Mutating a minibinder against a Mur ligase C-terminal domain

The target is a Mur ligase C-terminal domain-containing protein from Acidobacteriota, possibly just one domain of it: MINDSYNSNPEALISMATTLIESSPGATRRIVIAGEMLELGEDASDIHRETGERIAAMDVDVIIGVRGFGRDLASGAADAGFADARFADDSEMAARILMDEIKPGDVVLVKGSRGVRTEIVTERLLEKYELVQTVST

The starting binder has 80 residues: GYEYGFILAIDGNRITLTLLLYTDEDPLARFVVDIEDEIIQEGGDDEESRRRRLRFRVRLVDENDNVLDEREFVFIFPAR

Here is the predicted structure of the unmutated complex.
């Protein structure tokens, strides 16, 4: 497969989702948070949809596309028959969605994206479990 | 270029955070942080004796699953 010349961002996401699956045999749910991939040109919508379809065929339970073309990623997964594909307008919304429902046994992949700042999701989850020091109320 | 991602796993008082580092679409390394968070008693059974113990085990793992380095850090605070 020649993946470095044509679709490097989608292939990185798919490879990381594979790592999520292989590293979590005991997981109750596997959740994928994917921000829109930038600089994909005129084919960005189609690439995002196709990527969503590919993730939908993997052993994951929830897909959340974040901002912009993340909607197309979620739509691609949903159109392929994936049961729980969602879109969040930004990373703060994605974090809020996940904080409301995450449970012990869940494992979450958050794909980095500087423009989308998906690391906010990770930060909020760590705060929920009091792993980022906060001033006591 | 470089790509990154995080895997967060939560299991009771244990949390595992894995930073995935790629060059383009190929794996380069992983930082695996295992965090164990407990309330313990030191020197008594009153509230002043309660402590929160955070244990961090950090492993640097290469693309072939070899552990290149491992460190452990333990932090103890008053429980709050």

The binder's first strand pairs with the target backbone at G105, V108, V110 and G112. Its side chains, with others nearby, reach two helical patches on the target, one around A12, M16 and T19, the other around T122 and L125. All structures and outcomes here are computed predictions, untested by experiment. Each mutant is compared with the working design, the best so far, and its mutations are kept only if it improves on that design.

The first mutant combines I7→L and E25→D. Binder I7 lies against target T19 and L20, and loop residue E25 against target E11 and A12. The calculation is indifferent. The leucine touches target L20 and L109, while the aspartate keeps both old partners, so these conservative swaps seem tolerated.

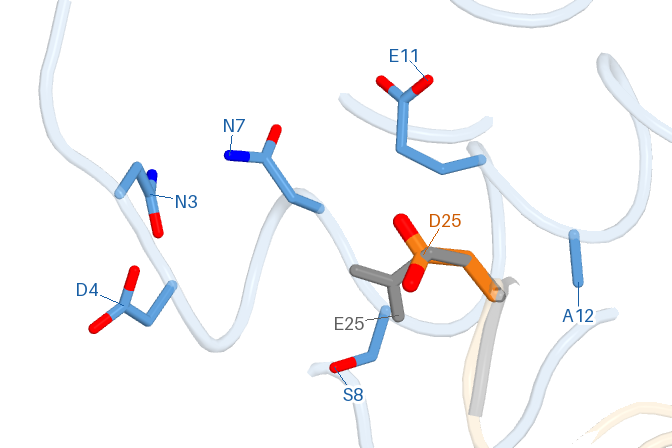
E25→D near target E11 and A12, with the old side chain gray, the new one orange and target residues blue. The close-ups each come from a single predicted structure, whose polar contacts are dashed; the text counts only contacts that most of the models share.

E3→A, Y4→F and G5→A alter the first strand, where E3 forms a salt bridge with target K111, Y4 pairs with target G112, and G5 grazes target M16 and V110. The calculation strongly disfavors this mutant and cannot place it reliably. Losing the charge pair or crowding the glycine's space could be responsible.

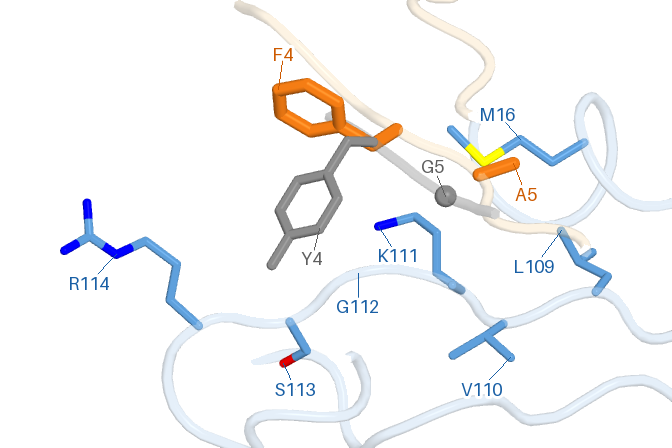
Y4→F and G5→A laid onto the earlier pose, near target M16, V110 and G112.

E25→K reverses a charge beside target E11 and A12, while F77→W enlarges a fifth-strand residue with no stable target contact. The result is essentially unchanged. The lysine still touches target E11 and the tryptophan finds no partner, suggesting that position 25 need not be acidic.

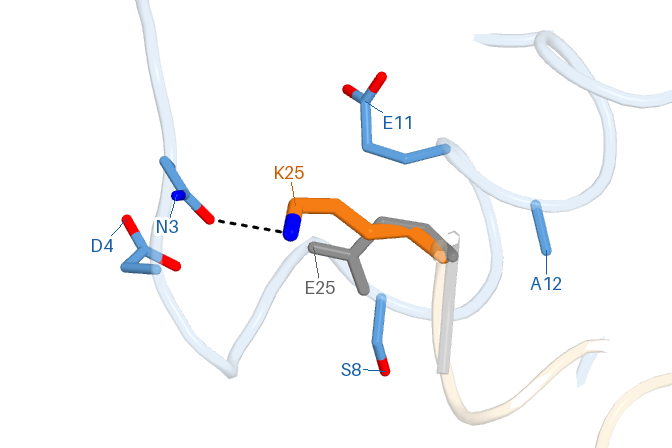
E25→K near target S8, E11 and A12.

Next, E25→D accompanies L20→Y, which replaces a second-strand leucine resting on target M16 and T19. The pair is strongly disfavored. The tyrosine retains only T19, the aspartate hardly reaches the target, and binder Y22 loses a hydrogen bond to target S15. Since E25→D was tolerated earlier, a polar hydroxyl on this largely nonpolar patch is the likelier cause.

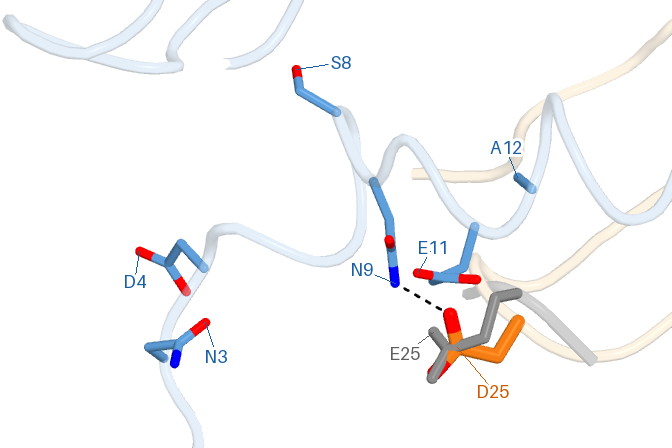
E25→D near target N9, E11 and A12.

I7→T, L17→Y and F77→M come together. Binder I7 contacts target T19 and L20, L17 on the second strand skims target T122 and L126, and F77 has no steady partner. The calculation disfavors the set. The threonine meets target L20 and L109 and the tyrosine meets target T122, but binder positions 7 and 20 both leave target T19. Thinner coverage of that helix may outweigh the gains.

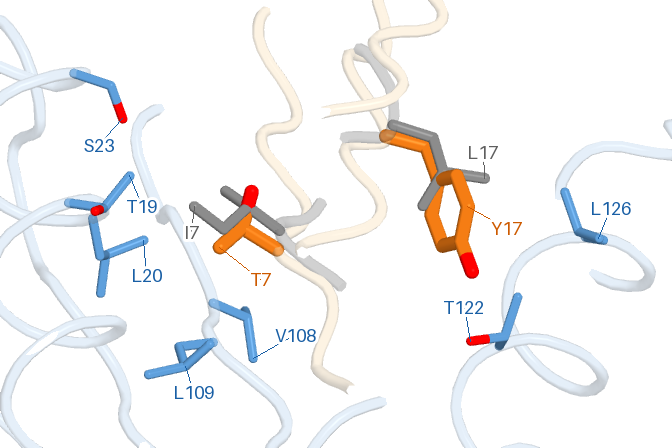
I7→T and L17→Y near target T19, L20, L109 and T122.

Another mutant carries Y22→L, E25→S and D37→M. Binder Y22 covers target A12, S15 and M16 and hydrogen-bonds to S15, E25 adjoins target E11 and A12, and D37 brushes target Y129. This one is disfavored. The leucine gives up target S15, and that loss is perhaps not repaid by the serine's backbone bond to S15 or the methionine's contacts with target E130 and Q133.

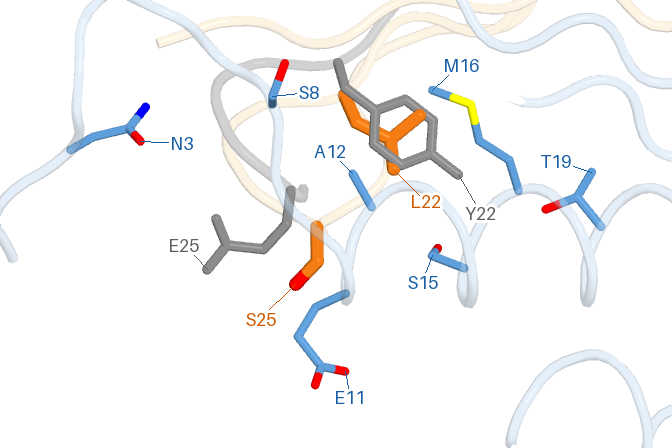
Y22→L and E25→S near target E11, A12, S15 and M16.

L8→F is paired with E42→V. Binder L8 bonds through its backbone to target V108 and leans on target L125, whereas E42 lies in a loop off the interface. The calculation favors this mutant, and both mutations enter the working design. The phenylalanine preserves the strand pairing and reaches target I102 and Y129 as well as L125. The valine makes no steady contact, so better filling of a hydrophobic hollow is the probable reason.

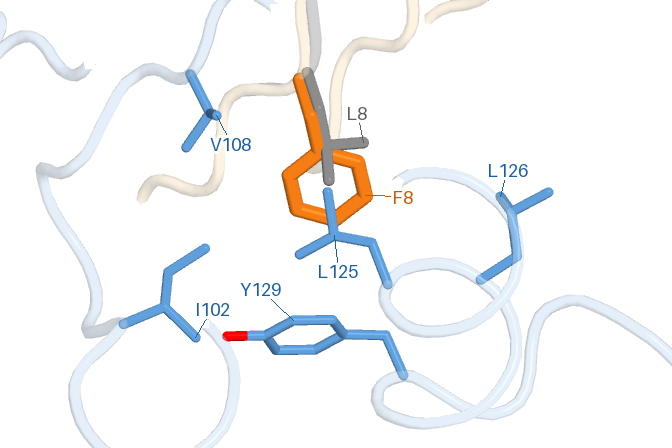
L8→F among target I102, V108, L125 and Y129.

Now consider F6→M, I10→W and R52→M. Binder F6 touches target V110 and T122, I10 pairs with target G105 and D106, and R52 hydrogen-bonds to the backbone of target Y129 and E130. The combination is heavily disfavored. Position 6 keeps its contacts, but the tryptophan loses the D106 bond while spreading onto target K103 and V132, and position 52 disengages. Both excess bulk and the loss of arginine's hydrogen bond donors may contribute.

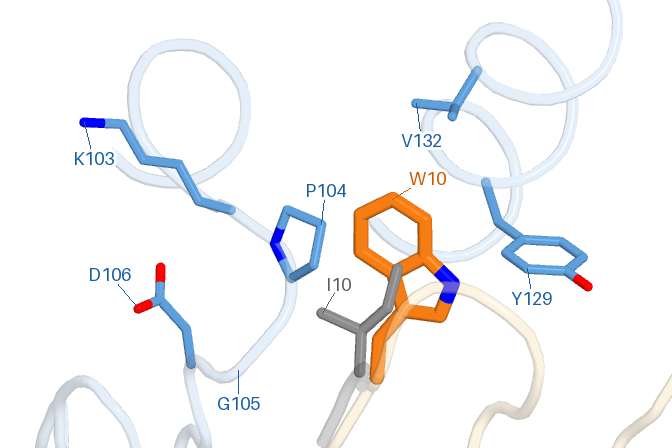
I10→W near target K103, P104, D106 and Y129.

Y2→F changes a loop residue without a steady partner, and I7→V shortens a side chain now touching target T19, L20 and L109. The calculation has no clear preference. The valine keeps only L109, and binder I10 loses its bond to target D106, so those lost contacts appear dispensable here.

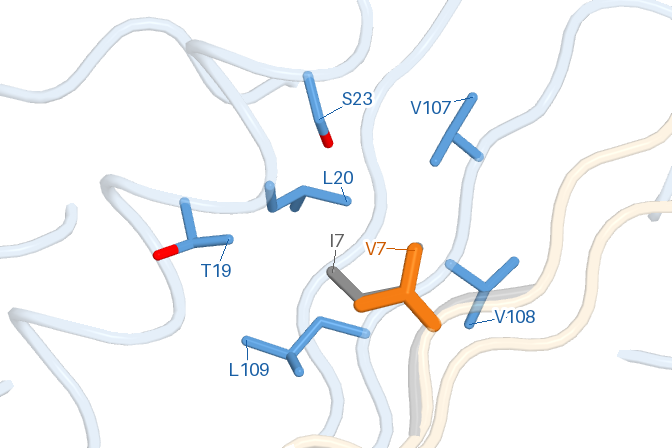
I7→V near target T19, L20 and L109.

Y4→K, F8→H and E25→R replace, respectively, the partner of target G112, the ring among target I102, L125 and Y129, and the acid beside target E11. The mutant is strongly disfavored, with no dependable bound arrangement. Polar histidine plausibly suits the hydrophobic hollow poorly, though its effect cannot be separated from those of the new positive charges.

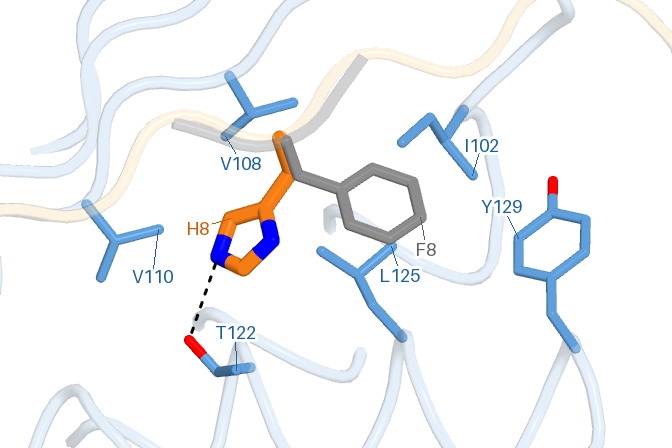
F8→H among target I102, V108, L125 and Y129.

The next mutant contains Y2→D, I10→V and L20→F. Binder Y2 is unengaged, I10 rests on target P104 and Y129, and L20 on target M16 and T19. The outcome is about level. The aspartate gains a salt bridge and backbone pairing with target R114, the valine drops target P104 and D106, and the phenylalanine keeps the leucine's partners. Gains and losses may cancel.

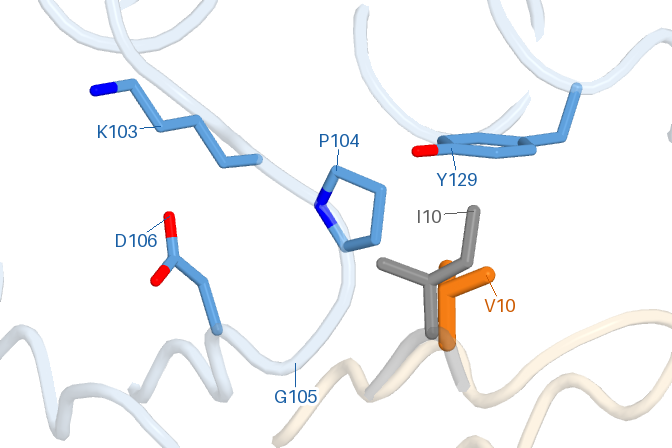
I10→V near target P104, G105, D106 and Y129.

L20→F returns with Y4→F and D24→E. Binder L20 covers target M16 and T19, Y4 lies on target G112, and D24 grazes target A12. The calculation disfavors this set by a wide margin. Position 20 holds its contacts, position 4 keeps only its backbone bond, and the glutamate has no stable partner, while binder Y22 stops resting on target S15. Because L20→F was tolerated before, suspicion falls on the missing tyrosine hydroxyl or the altered loop.

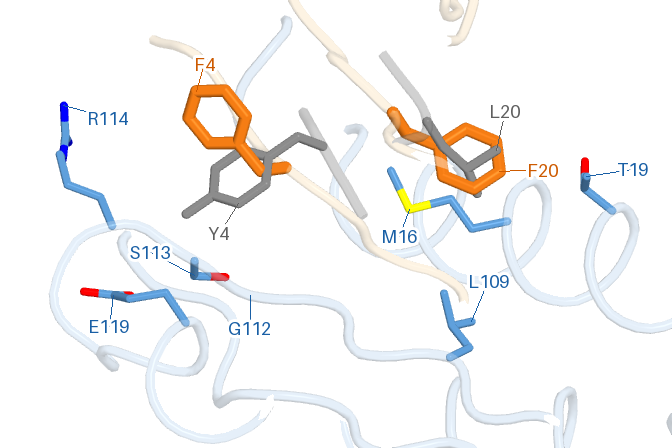
Y4→F and L20→F near target M16, T19, G112 and E119.

E3→R, Y4→F and I10→K change the salt bridge to target K111, the ring on target G112, and the residue paired with target G105 and D106. The mutant is disfavored. The arginine hydrogen-bonds to target N9 in place of the salt bridge, the phenylalanine retains just its backbone bond, and the lysine touches target Y129 but loses its pairing. Both ends of the strand are probably held less well.

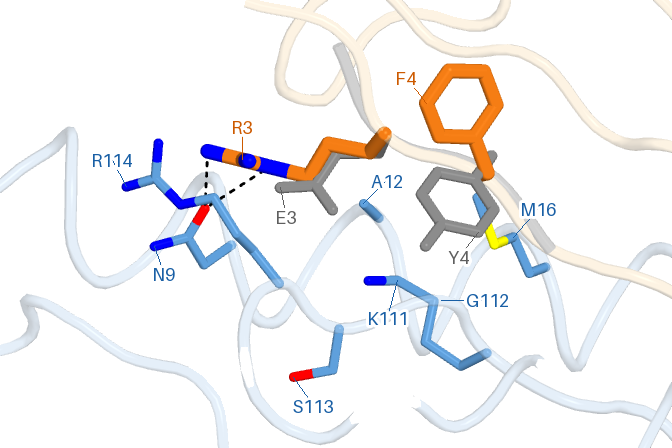
E3→R and Y4→F near target N9, K111 and G112.

L17→A, D24→N and E25→K follow. Binder L17 now presses on target L126, while D24 and E25 lie by target A12, with E25 also against target E11. This mutant is favored by the calculation, and all three mutations join the working design. The binder shifts, and its A17 forms backbone hydrogen bonds with target Q133 and V135. Binder Y4 gains a hydrogen bond to target E119, while positions 24 and 25 make little or no contact. The smaller alanine may let the target's C-terminal segment lie along the second strand, although no mutant tests it alone.

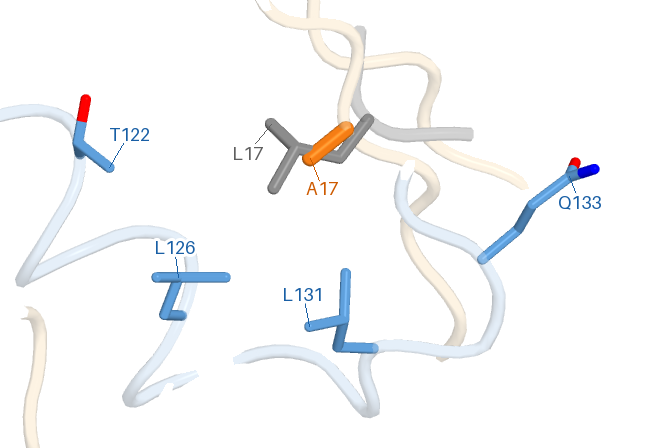
L17→A near target T122, L126, L131 and Q133.

In this arrangement, F6→A removes a ring from the backbone partner of target V110, and L20→F adds one against target M16, T19 and T137. The calculation disfavors the pair. The alanine preserves the backbone bond, but the phenylalanine loses M16, and binder I35 and L54 leave target V135 and T134. Since L20→F was once tolerated, F6 may be supporting the interface indirectly, or the shifted binder may have less room at position 20.

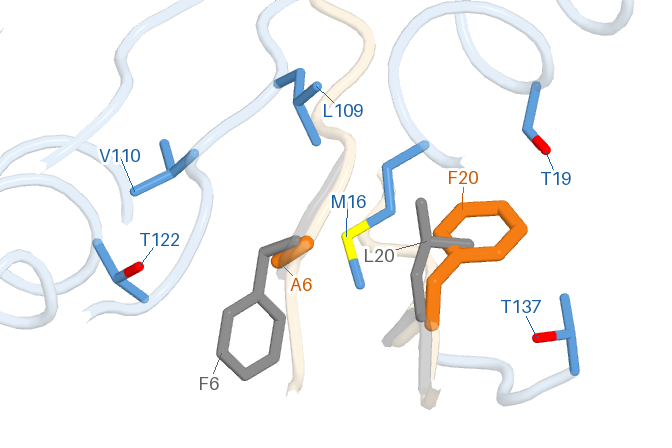
L20→F and F6→A near target M16, T19, V110 and T137.

E3→N neutralizes the salt-bridge partner of target K111, and L54→T shortens a fourth-strand residue resting on target T134. The result is disfavored. The asparagine hydrogen-bonds to target N9 and K111, and the threonine scarcely reaches target T134. Neutral hydrogen bonds may not replace a charge pair, though the reduced packing could matter too.

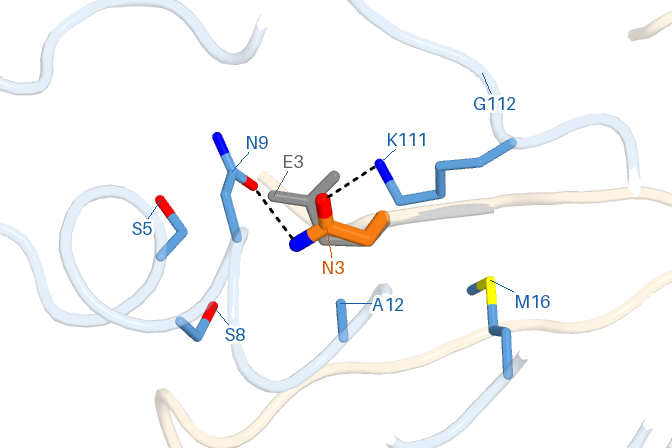
E3→N near target N9, A12 and K111.

F8→W, I15→A and R52→F arrive together. Binder F8 now sits on target V110, T122 and L125, I15 on target L125, Y129 and L131, and R52 bonds to the backbone of target L131. The calculation strongly disfavors them. The tryptophan trades V110 for target L126 and L131, the alanine keeps its backbone bonds but loses L125 and L131, and position 52 disengages. A larger ring apparently cannot make up for the lost packing and hydrogen bond.

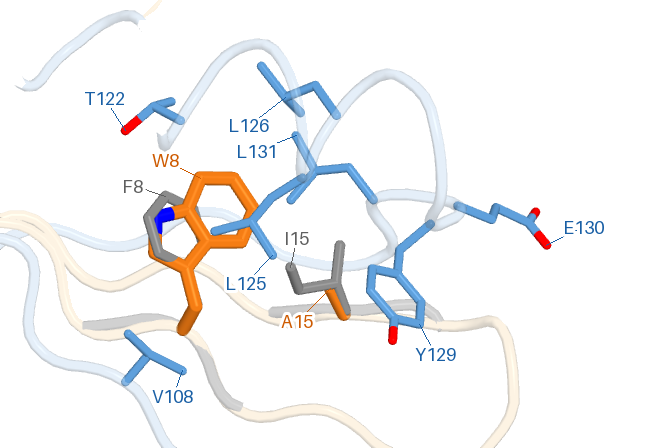
F8→W and I15→A near target T122, L125, Y129 and L131.

E3→S, N13→G and L19→E affect the salt bridge to target K111, a loop bonded to target E130, and a strand residue paired with target V135 and T137. This mutant is disfavored. The glycine and glutamate maintain the backbone pairing, and the glutamate adds a hydrogen bond to target S136, but the serine only brushes target K111. The missing salt bridge is again a plausible cause.

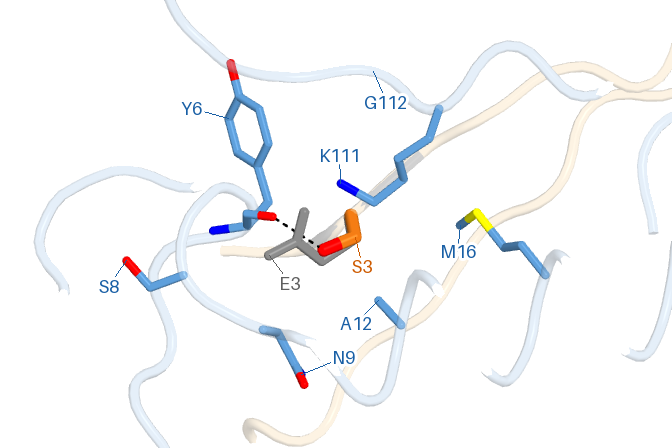
E3→S near target N9, A12 and K111.

The best design carries L8→F, L17→A, D24→N, E25→K and E42→V, and the calculation strongly favors it over the start, with a confidently predicted interface: GYEYGFIFAIDGNRITATLLLYTNKDPLARFVVDIEDEIIQVGGDDEESRRRRLRFRVRLVDENDNVLDEREFVFIFPAR

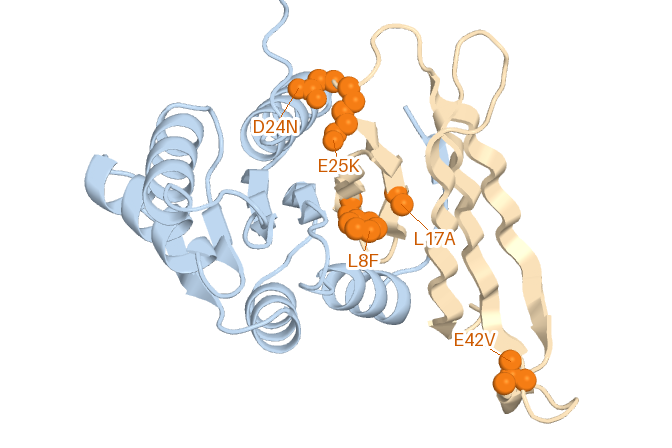
The final complex, with the target pale blue, the binder pale orange and side chains that differ from the start as orange spheres.

The predictions favor a binder that pairs its backbone with two stretches of this target, the first strand along G105 to G112 and the second along E130 to T137. On the binder, they favor phenylalanine at 8 and isoleucine at 15 against the hydrophobic surface around target L125, moderate nonpolar side chains at 7, 10 and 20, and probably a small residue at 17. In the final model, binder F75 and F77 also cover target L126.

The preferred polar groups are glutamate at binder position 3 for target K111, tyrosine at 4 for target E119, and arginine at 52 for the backbone near target L131, with tyrosine at 22 lying over target A12 and S15. Every mutant that replaces one of these is disfavored, though always alongside other mutations. With the same caution, the predictions argue against polar side chains at binder positions 7, 8 and 20, tryptophan or lysine at 10, and removing the ring at 6, while position 25 accepts either charge.